# Walking an Antibody Interface on a Bacterial PTS EIIB Domain

Our target is the PTS EIIB type-3 domain-containing protein from the Terrabacteria group. Domains of this family help bacteria take up sugars by relaying phosphate. The binder is an antibody Fv, one heavy-chain and one light-chain variable domain, and residues are counted straight along each chain as shown. Every structure and every binding outcome here is a computed prediction, not a laboratory result.

Target sequence: MSTSLLVEKMQRAANEKGIDVHIWAVNANEISEQVKKADVVLLGPQARYARDQIMKFVGDTPCELISMRDYGMMDGESVLEHALSLIQ

Starting design: VH: QVKLVESGGGVVQPGRSLRLSCEASGFTVYDFGMHWVRQAPGKGLEWVAVILEGTDQTYYADSVKGRFTISRDNSKNTVFMQMDSLRAEDTAVYYCHRPVGGGIELKDYWGQGTLVTVSS VL: DIQMTQSPSTLSASVGDRVTITCRASQSIYRLLAWYQQKAGKAPKLLIYKASRLSSGVPSRFSGSGSETDFTLTISSLQPDDVATYYCQQTLLAPYTFGQGTKVEIK

In silico complex, binder last:
Amino acid sequence: MSTSLLVEKMQRAANEKGIDVHIWAVNANEISEQVKKADVVLLGPQARYARDQIMKFVGDTPCELISMRDYGMMDGESVLEHALSLIQ
Amino acid sequence: QVKLVESGGGVVQPGRSLRLSCEASGFTVYDFGMHWVRQAPGKGLEWVAVILEGTDQTYYADSVKGRFTISRDNSKNTVFMQMDSLRAEDTAVYYCHRPVGGGIELKDYWGQGTLVTVSS
Amino acid sequence: DIQMTQSPSTLSASVGDRVTITCRASQSIYRLLAWYQQKAGKAPKLLIYKASRLSSGVPSRFSGSGSETDFTLTISSLQPDDVATYYCQQTLLAPYTFGQGTKVEIK
């Protein structure tokens, strides 16, 4: 699953910069439980069709789609930086 | 209940070594980023080192890099800081710190501090 | 390294006054900033994390605001128990630098 590779690249970028983050992938079924632990939720581009349903469980937690470019390029650093910018 | 207790401070001459310990209870040290923060007498706080949660990845302040080594022993639930080639400017109270983490817990934890005096 | 600059260095105010302490980062740290209180002879204590989130057990007269590079700690009504030194710390990346501190006193 490309999501697992993106998570690995984001974590590698964080480690190289000394940024202390927890990054993990979850199935859509698990999001209602897992969002309680998260500061930001990022959705793969294929999840855009389920966005409205996911938003019901996310509440006030920031939630955005990952850009098609960053996902396609597996640009962990760019995805990480955007995620950090969303933390409220 | 979470508790951090530092030990190993003392008076030493420049160039000597000390090893600080931070014993943790109420949580597993491997599951959290663990930090050392120091404060010279009458001065502000200075971040010194971290060992990241779930890994052995470490980072250091430039002022101590190459001389100090943070580590942990999970079987003893203890974080260490080996301090080599000590200098007068290393004189400080050294705190073990667990910053606020993710999840439900909304609080950080500090030990009481241990004093290191480097004096000729 | 990210430098953190606090202002003012010392602040005197009366009981009941609104107190504002600022902290500026040398580059964007998003909202990854913590505020600590330290009383004489004691370890520091977390007040605010992620710029605006109150730590457990901290009185509601404390609040934090800001993002990117400019951050503020506010005490809405200063109390005698608030006499302490306050530090900001960027929590984005190592080295996790502190500001130089602000000593708050009562007139």

Let's look at how the starting design sits. The heavy chain leans on the target's G18–D20 loop: L52 lies against D20, while the Y59 side chain hydrogen-bonds to the backbone of N15 and rests on G18. The light chain covers more ground. Y30 covers L84 and S85, R31 and L32 reach I87, and K50 and R53 both form salt bridges with D39. In the third light-chain loop, L92 and L93 meet I19, A94 pairs backbone to backbone with G18, and the Y96 side chain hydrogen-bonds to G18's backbone. Each variant below is judged against the parent, meaning the running best at that moment.

1. If heavy-chain L52Y + light-chain R53Y is introduced, the predicted verdict for binding is impairment. In the parent, L52 rests against target D20, and R53 pairs its charge with D39 while also bonding to the backbone of Q88. The model can't place either new tyrosine with confidence. One likely factor is that tyrosine has no positive charge to offer D39, but the two swaps come together, so neither takes the blame alone. The parent stays.

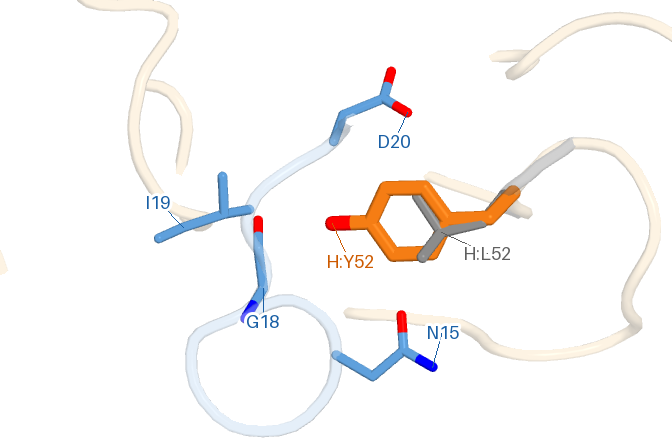
Heavy-chain L52Y laid onto the earlier design's pose, with the old side chain gray, the new one orange, and target N15, G18, I19 and D20 blue. The close-ups each come from a single predicted structure, whose polar contacts are dashed; some don't hold up in repeat predictions, and the text doesn't count them.

2. Light-chain R31F + L92M probably impairs binding, according to the prediction. R31, in the first light-chain loop, hydrogen-bonds to the backbone of target I87 and lies along Q88; L92, in the third loop, covers I19. Neither replacement gets a reliable position. Phenylalanine can't make arginine's side-chain hydrogen bond, which may contribute, though methionine's share is unknown. We keep the parent as it is.

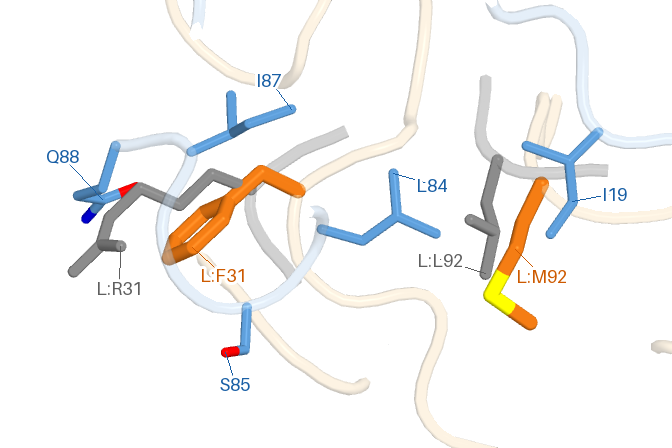
Light-chain R31F and L92M beside target I19, L84, S85, I87 and Q88.

3. Evaluated: light-chain L32V + L93Q. This binder is predicted to bind about as strongly as the parent. V32 now only grazes target I87, where L32 had fuller contact, and Q93 still rests on I19. Nearby, the unchanged L92 lets go of I19 and settles on L84. Perhaps the smaller valine's lost contact is balanced elsewhere, but the pair can't tell us. With no gain to bank, neither swap is carried forward.

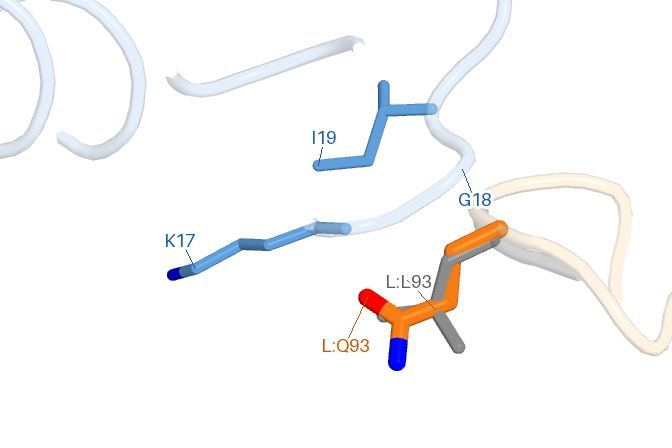
Light-chain L93Q beside target K17, G18 and I19.

4. The light-chain Y96G variant looks like a worse binder than the parent, in the model's ranking. This is a single swap, so the result belongs to it. Y96 sits in the third light-chain loop, where its side chain hydrogen-bonds to the backbone of target G18. Glycine has no side chain to make that bond, which is the probable reason, and its placement is uncertain too. Y96 remains in the parent.

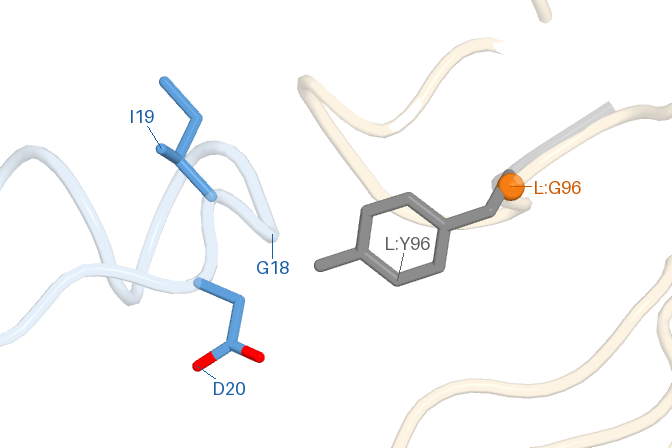
Light-chain Y96G beside target G18, I19 and D20.

5. Predicted binding verdict, Y30F + R31T in the light chain: worsened. These neighbours share the first light-chain loop. Y30 lies over target L84 and S85, and R31 bonds to the backbone of I87 and covers Q88. The model settles on no dependable position for F30 or T31. Threonine is much shorter than arginine and uncharged, so lost reach is one possible cause; phenylalanine's part stays open. The parent is unchanged.

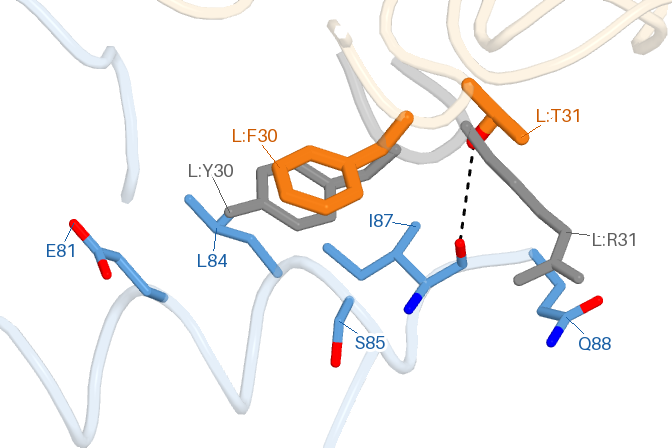
Light-chain Y30F and R31T beside target E81, L84, S85, I87 and Q88.

6. Entry type: variant. Change: light-chain Y30N + K50R. Predicted verdict: destabilizing for binding. Y30 starts out resting on target L84 and S85, and K50, in the second light-chain loop, holds a salt bridge with D39. Both new side chains are left without a trustworthy pose. Asparagine is smaller than tyrosine and has no aromatic ring, so it may cover that patch poorly. Arginine keeps the positive charge, yet this pair alone can't separate the two effects. Neither swap is kept.

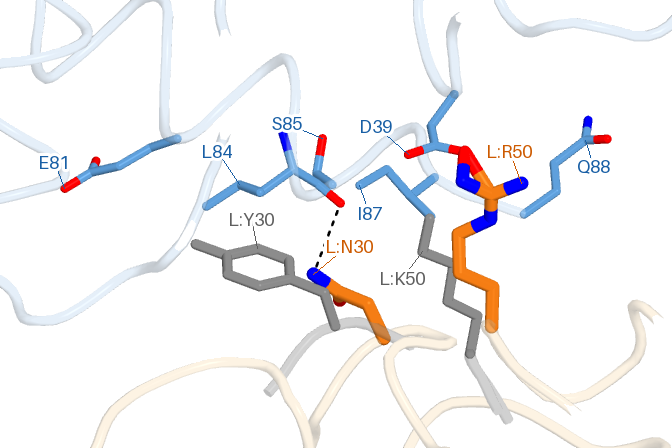
Light-chain K50R and Y30N beside target D39, E81, L84, S85, I87 and Q88.

7. If heavy-chain Y59W + light-chain L92A is introduced, the model's verdict for binding is impairment. Y59, in the second heavy-chain loop, bonds through its side chain to the backbone of target N15 and rests on G18; L92 covers I19. Neither replacement is placed convincingly. Alanine offers far less greasy surface than leucine, which could hurt at I19, but tryptophan's bulk arrives in the same variant. The parent carries on.

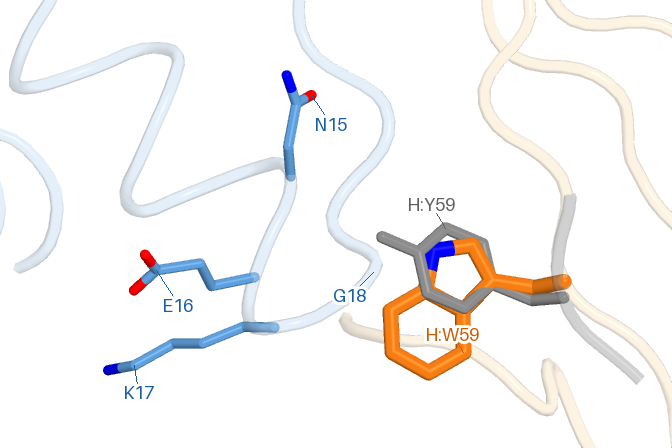
Heavy-chain Y59W beside target N15, E16, K17 and G18.

8. Light-chain K50R probably improves binding, and the predicted gain is large. R50 keeps the salt bridge with target D39 and adds contact with I87. The surroundings shift as well: heavy-chain G103 gains a backbone hydrogen bond to D39, while light-chain R31, R53 and L93 each lose a contact. Arginine's larger charged group may serve this acidic spot better than lysine does. The result also reflects back on variant 6, where the same swap fails beside Y30N, so the asparagine looks like the harmful partner there. R50 joins the parent.

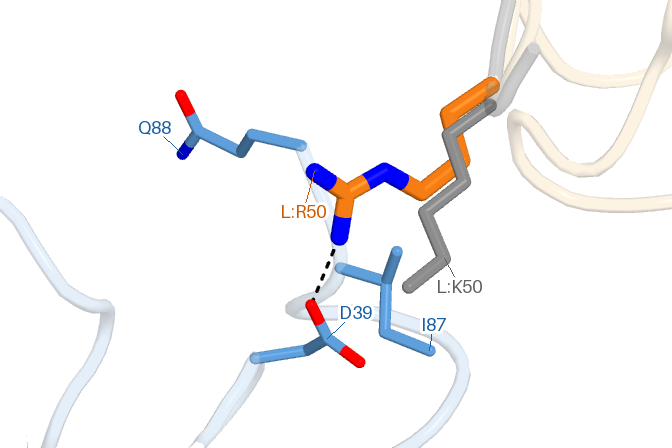
Light-chain K50R beside target D39, I87 and Q88.

9. Evaluated: heavy-chain G102D. This binder is predicted to bind far more weakly than the parent. G102 lies in the third heavy-chain loop, where it makes only slight contact with target K37 and D39. The aspartate has no reliable pose, so the contacts don't settle the cause. A negative charge arriving near D39 is a reasonable suspect. As a lone swap, though, its predicted cost is clear, and G102 stays.

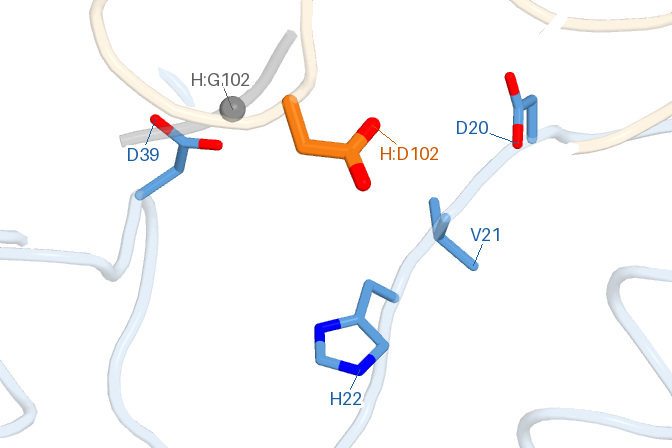
Heavy-chain G102D beside target D20, V21, H22 and D39.

10. The heavy-chain E53Q + T55V variant looks like a better binder than the parent, by prediction. Both positions are in the second heavy-chain loop. E53 holds its negative charge close to target D20, which is also negative. Q53 instead bonds to D20 through both backbone and side chain, and heavy-chain G33 adds a backbone bond to the same residue. Relief of charge repulsion is the likely explanation. V55 merely brushes N15, so its share is unclear. Both swaps enter the parent.

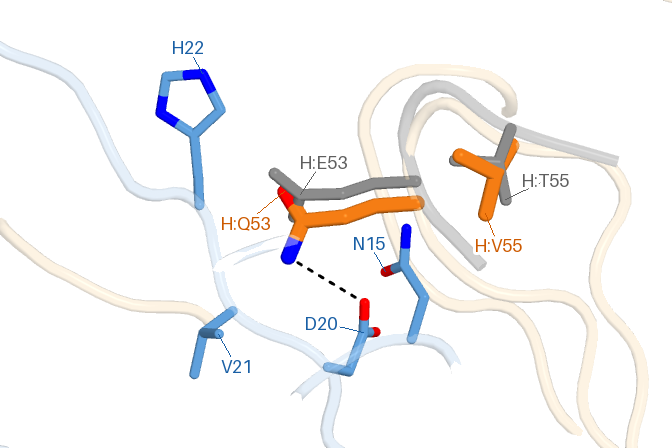
Heavy-chain E53Q and T55V beside target N15, D20, V21 and H22.

11. Predicted binding verdict, R31S + R50Q in the light chain: much worsened. S31 does bond to the backbone of target I87, and Q50 still reaches D39, but with a hydrogen bond in place of the salt bridge. Across the interface, the third heavy-chain loop picks up backbone bonds to K36 and K37, while G33 and Q53 lose their bonds to D20. Giving up the positive charge opposite D39 probably matters, though R31S may contribute. The parent keeps both arginines.

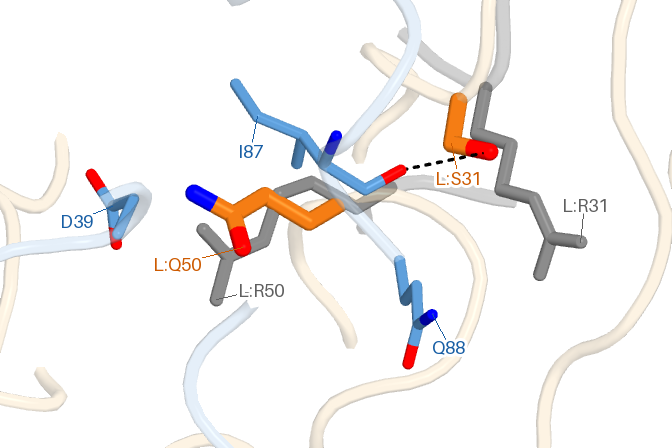
Light-chain R50Q and R31S beside target D39, I87 and Q88.

12. Entry type: variant. Change: heavy-chain Y59E + light-chain Y96N. Predicted verdict: strongly destabilizing for binding. In the current parent, the Y59 side chain bonds to the backbones of target N15, E16 and G18, and Y96 bonds to G18's backbone from the other chain. The model is unsure where either new side chain goes. Glutamate brings a negative charge near E16, a plausible problem, but two tyrosines go at once and their costs can't be divided. Both tyrosines stay.

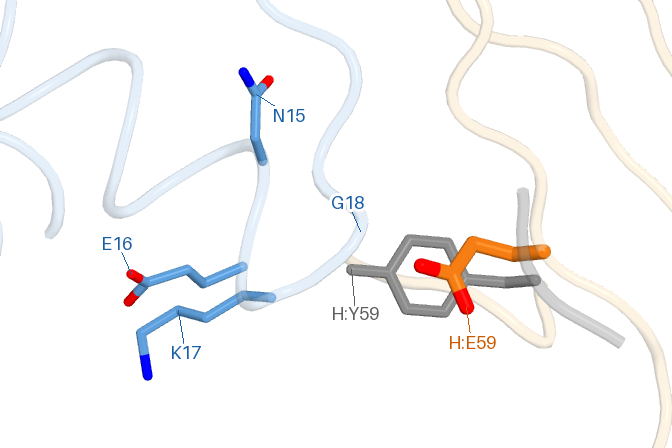
Heavy-chain Y59E beside target N15, E16, K17 and G18.

13. If heavy-chain I104T + light-chain L93K is introduced, the predicted verdict for binding is improvement. The contacts don't explain why. Position 104, in the third heavy-chain loop, makes only marginal contact with target K36 before and after. Position 93, in the third light-chain loop, skims K17, G18 and I19 either way. Both swaps trade a greasy side chain for a polar one at the edge of contact, but which of them helps is unknown. T104 and K93 both pass into the parent.

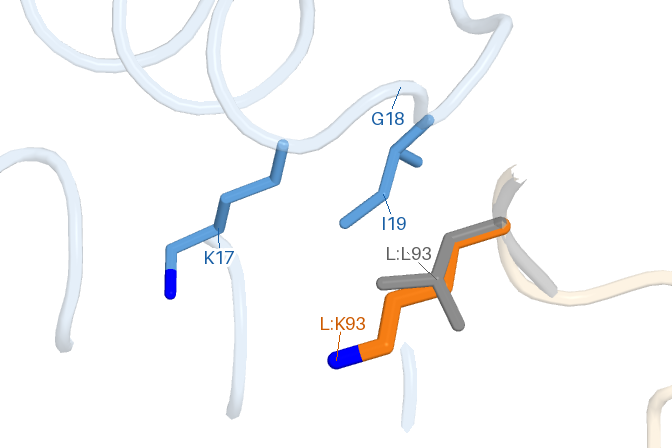
Light-chain L93K beside target K17, G18 and I19.

14. Heavy-chain G103E + light-chain Y96F probably impairs binding, and the predicted loss is large. E103 retains the backbone bond to target D39 but sets a second negative charge next to it. F96 lacks tyrosine's hydroxyl, and the side-chain bond to G18's backbone is gone, leaving a glancing touch. Like charges and a missing hydrogen bond both fit the result, and nothing here separates them. G103 and Y96 remain.

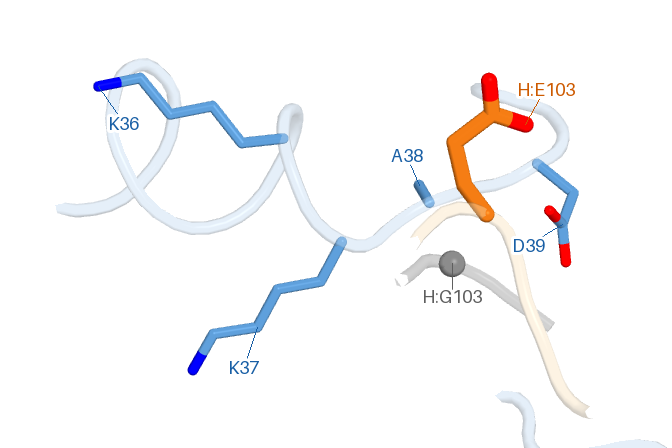
Heavy-chain G103E beside target K36, K37, A38 and D39.

15. Evaluated: heavy-chain L52P + light-chain Y96I. This binder is predicted to bind far more weakly than the parent. L52 rests on target N15 and D20, and Y96 makes its familiar bond to the backbone of G18. Neither proline nor isoleucine is confidently placed. Isoleucine's side chain can't hydrogen-bond, so that link is probably lost, while proline's contribution remains unresolved. The parent holds.

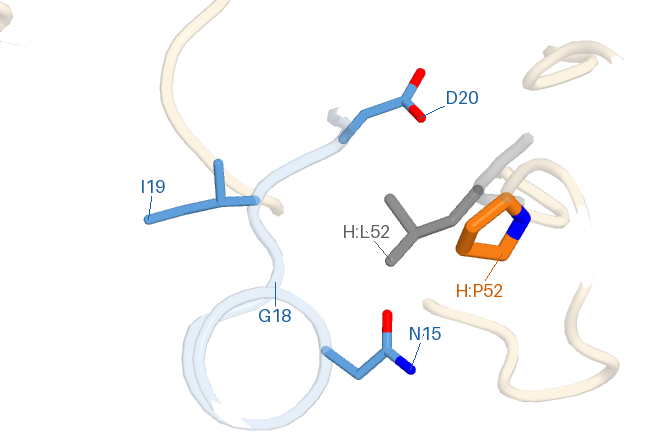
Heavy-chain L52P beside target N15, G18, I19 and D20.

16. The heavy-chain V55L + light-chain Y30N variant looks like a far worse binder than the parent, again by prediction. Y30 bonds to target E81 and covers L84 and S85; N30 keeps only a faint touch on L84. L55 brushes N15 much as V55 does. Meanwhile Q53 loses its bonds to D20, though heavy-chain H35 gains one. Losing tyrosine's broad ring probably hurts, but V55L may play a part. Neither swap is adopted.

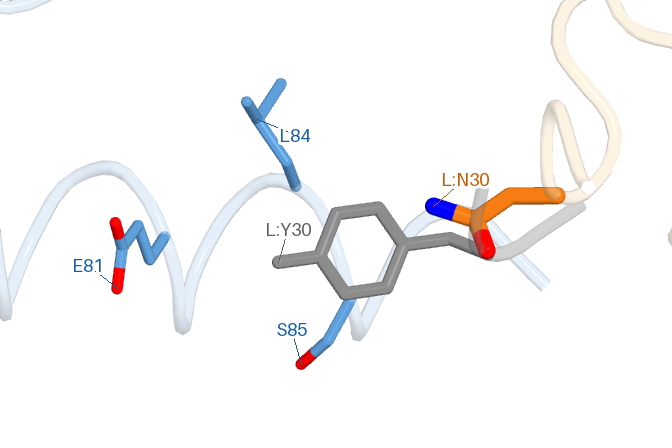
Light-chain Y30N beside target E81, L84 and S85.

So the best design overall is the parent left by variant 13. It carries heavy-chain E53Q, T55V and I104T with light-chain K50R and L93K, and it is predicted to bind far better than the starting design.

Final design: VH: QVKLVESGGGVVQPGRSLRLSCEASGFTVYDFGMHWVRQAPGKGLEWVAVILQGVDQTYYADSVKGRFTISRDNSKNTVFMQMDSLRAEDTAVYYCHRPVGGGTELKDYWGQGTLVTVSS VL: DIQMTQSPSTLSASVGDRVTITCRASQSIYRLLAWYQQKAGKAPKLLIYRASRLSSGVPSRFSGSGSETDFTLTISSLQPDDVATYYCQQTLKAPYTFGQGTKVEIK

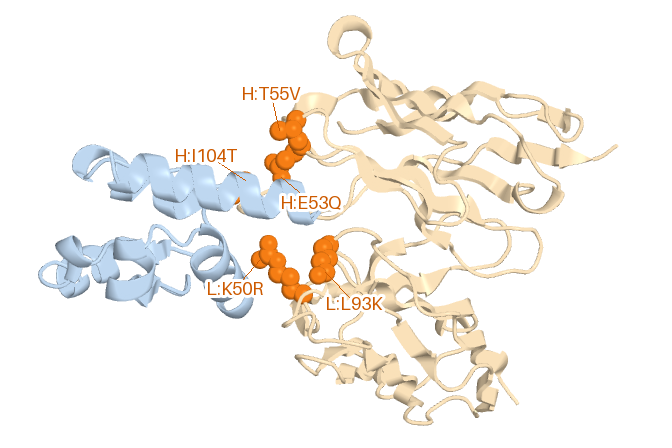
The whole final complex, target pale blue and binder pale orange, with the side chains that differ from the start shown as orange spheres.

What does this target want from a binder? The predictions favor a positive charge facing D39, ideally arginine at light-chain 50: that swap gains on its own, while glutamine there, paired with R31S, does badly. Facing D20, they favor a neutral side chain that can hydrogen-bond, such as Q53 in the heavy chain, though T55V arrives with it.

They also favor tyrosine at light-chain 96. Glycine alone is costly there, and phenylalanine, asparagine and isoleucine all sit in losing pairs. Heavy-chain Y59 and L52 and light-chain Y30 look worth keeping too, as every replacement tried falls in a losing variant. The case is firmest for Y30, where asparagine spoils an otherwise helpful K50R; the others always change alongside a partner.

What should we avoid? Chiefly, new acidic groups near D39: G102D fails alone, and G103E fails beside Y96F. Light-chain 93 seems more forgiving, since glutamine and lysine both appear in variants that hold or gain, but the contacts don't say why. Light-chain R31 and L92 stay open questions, because their swaps lose only in company.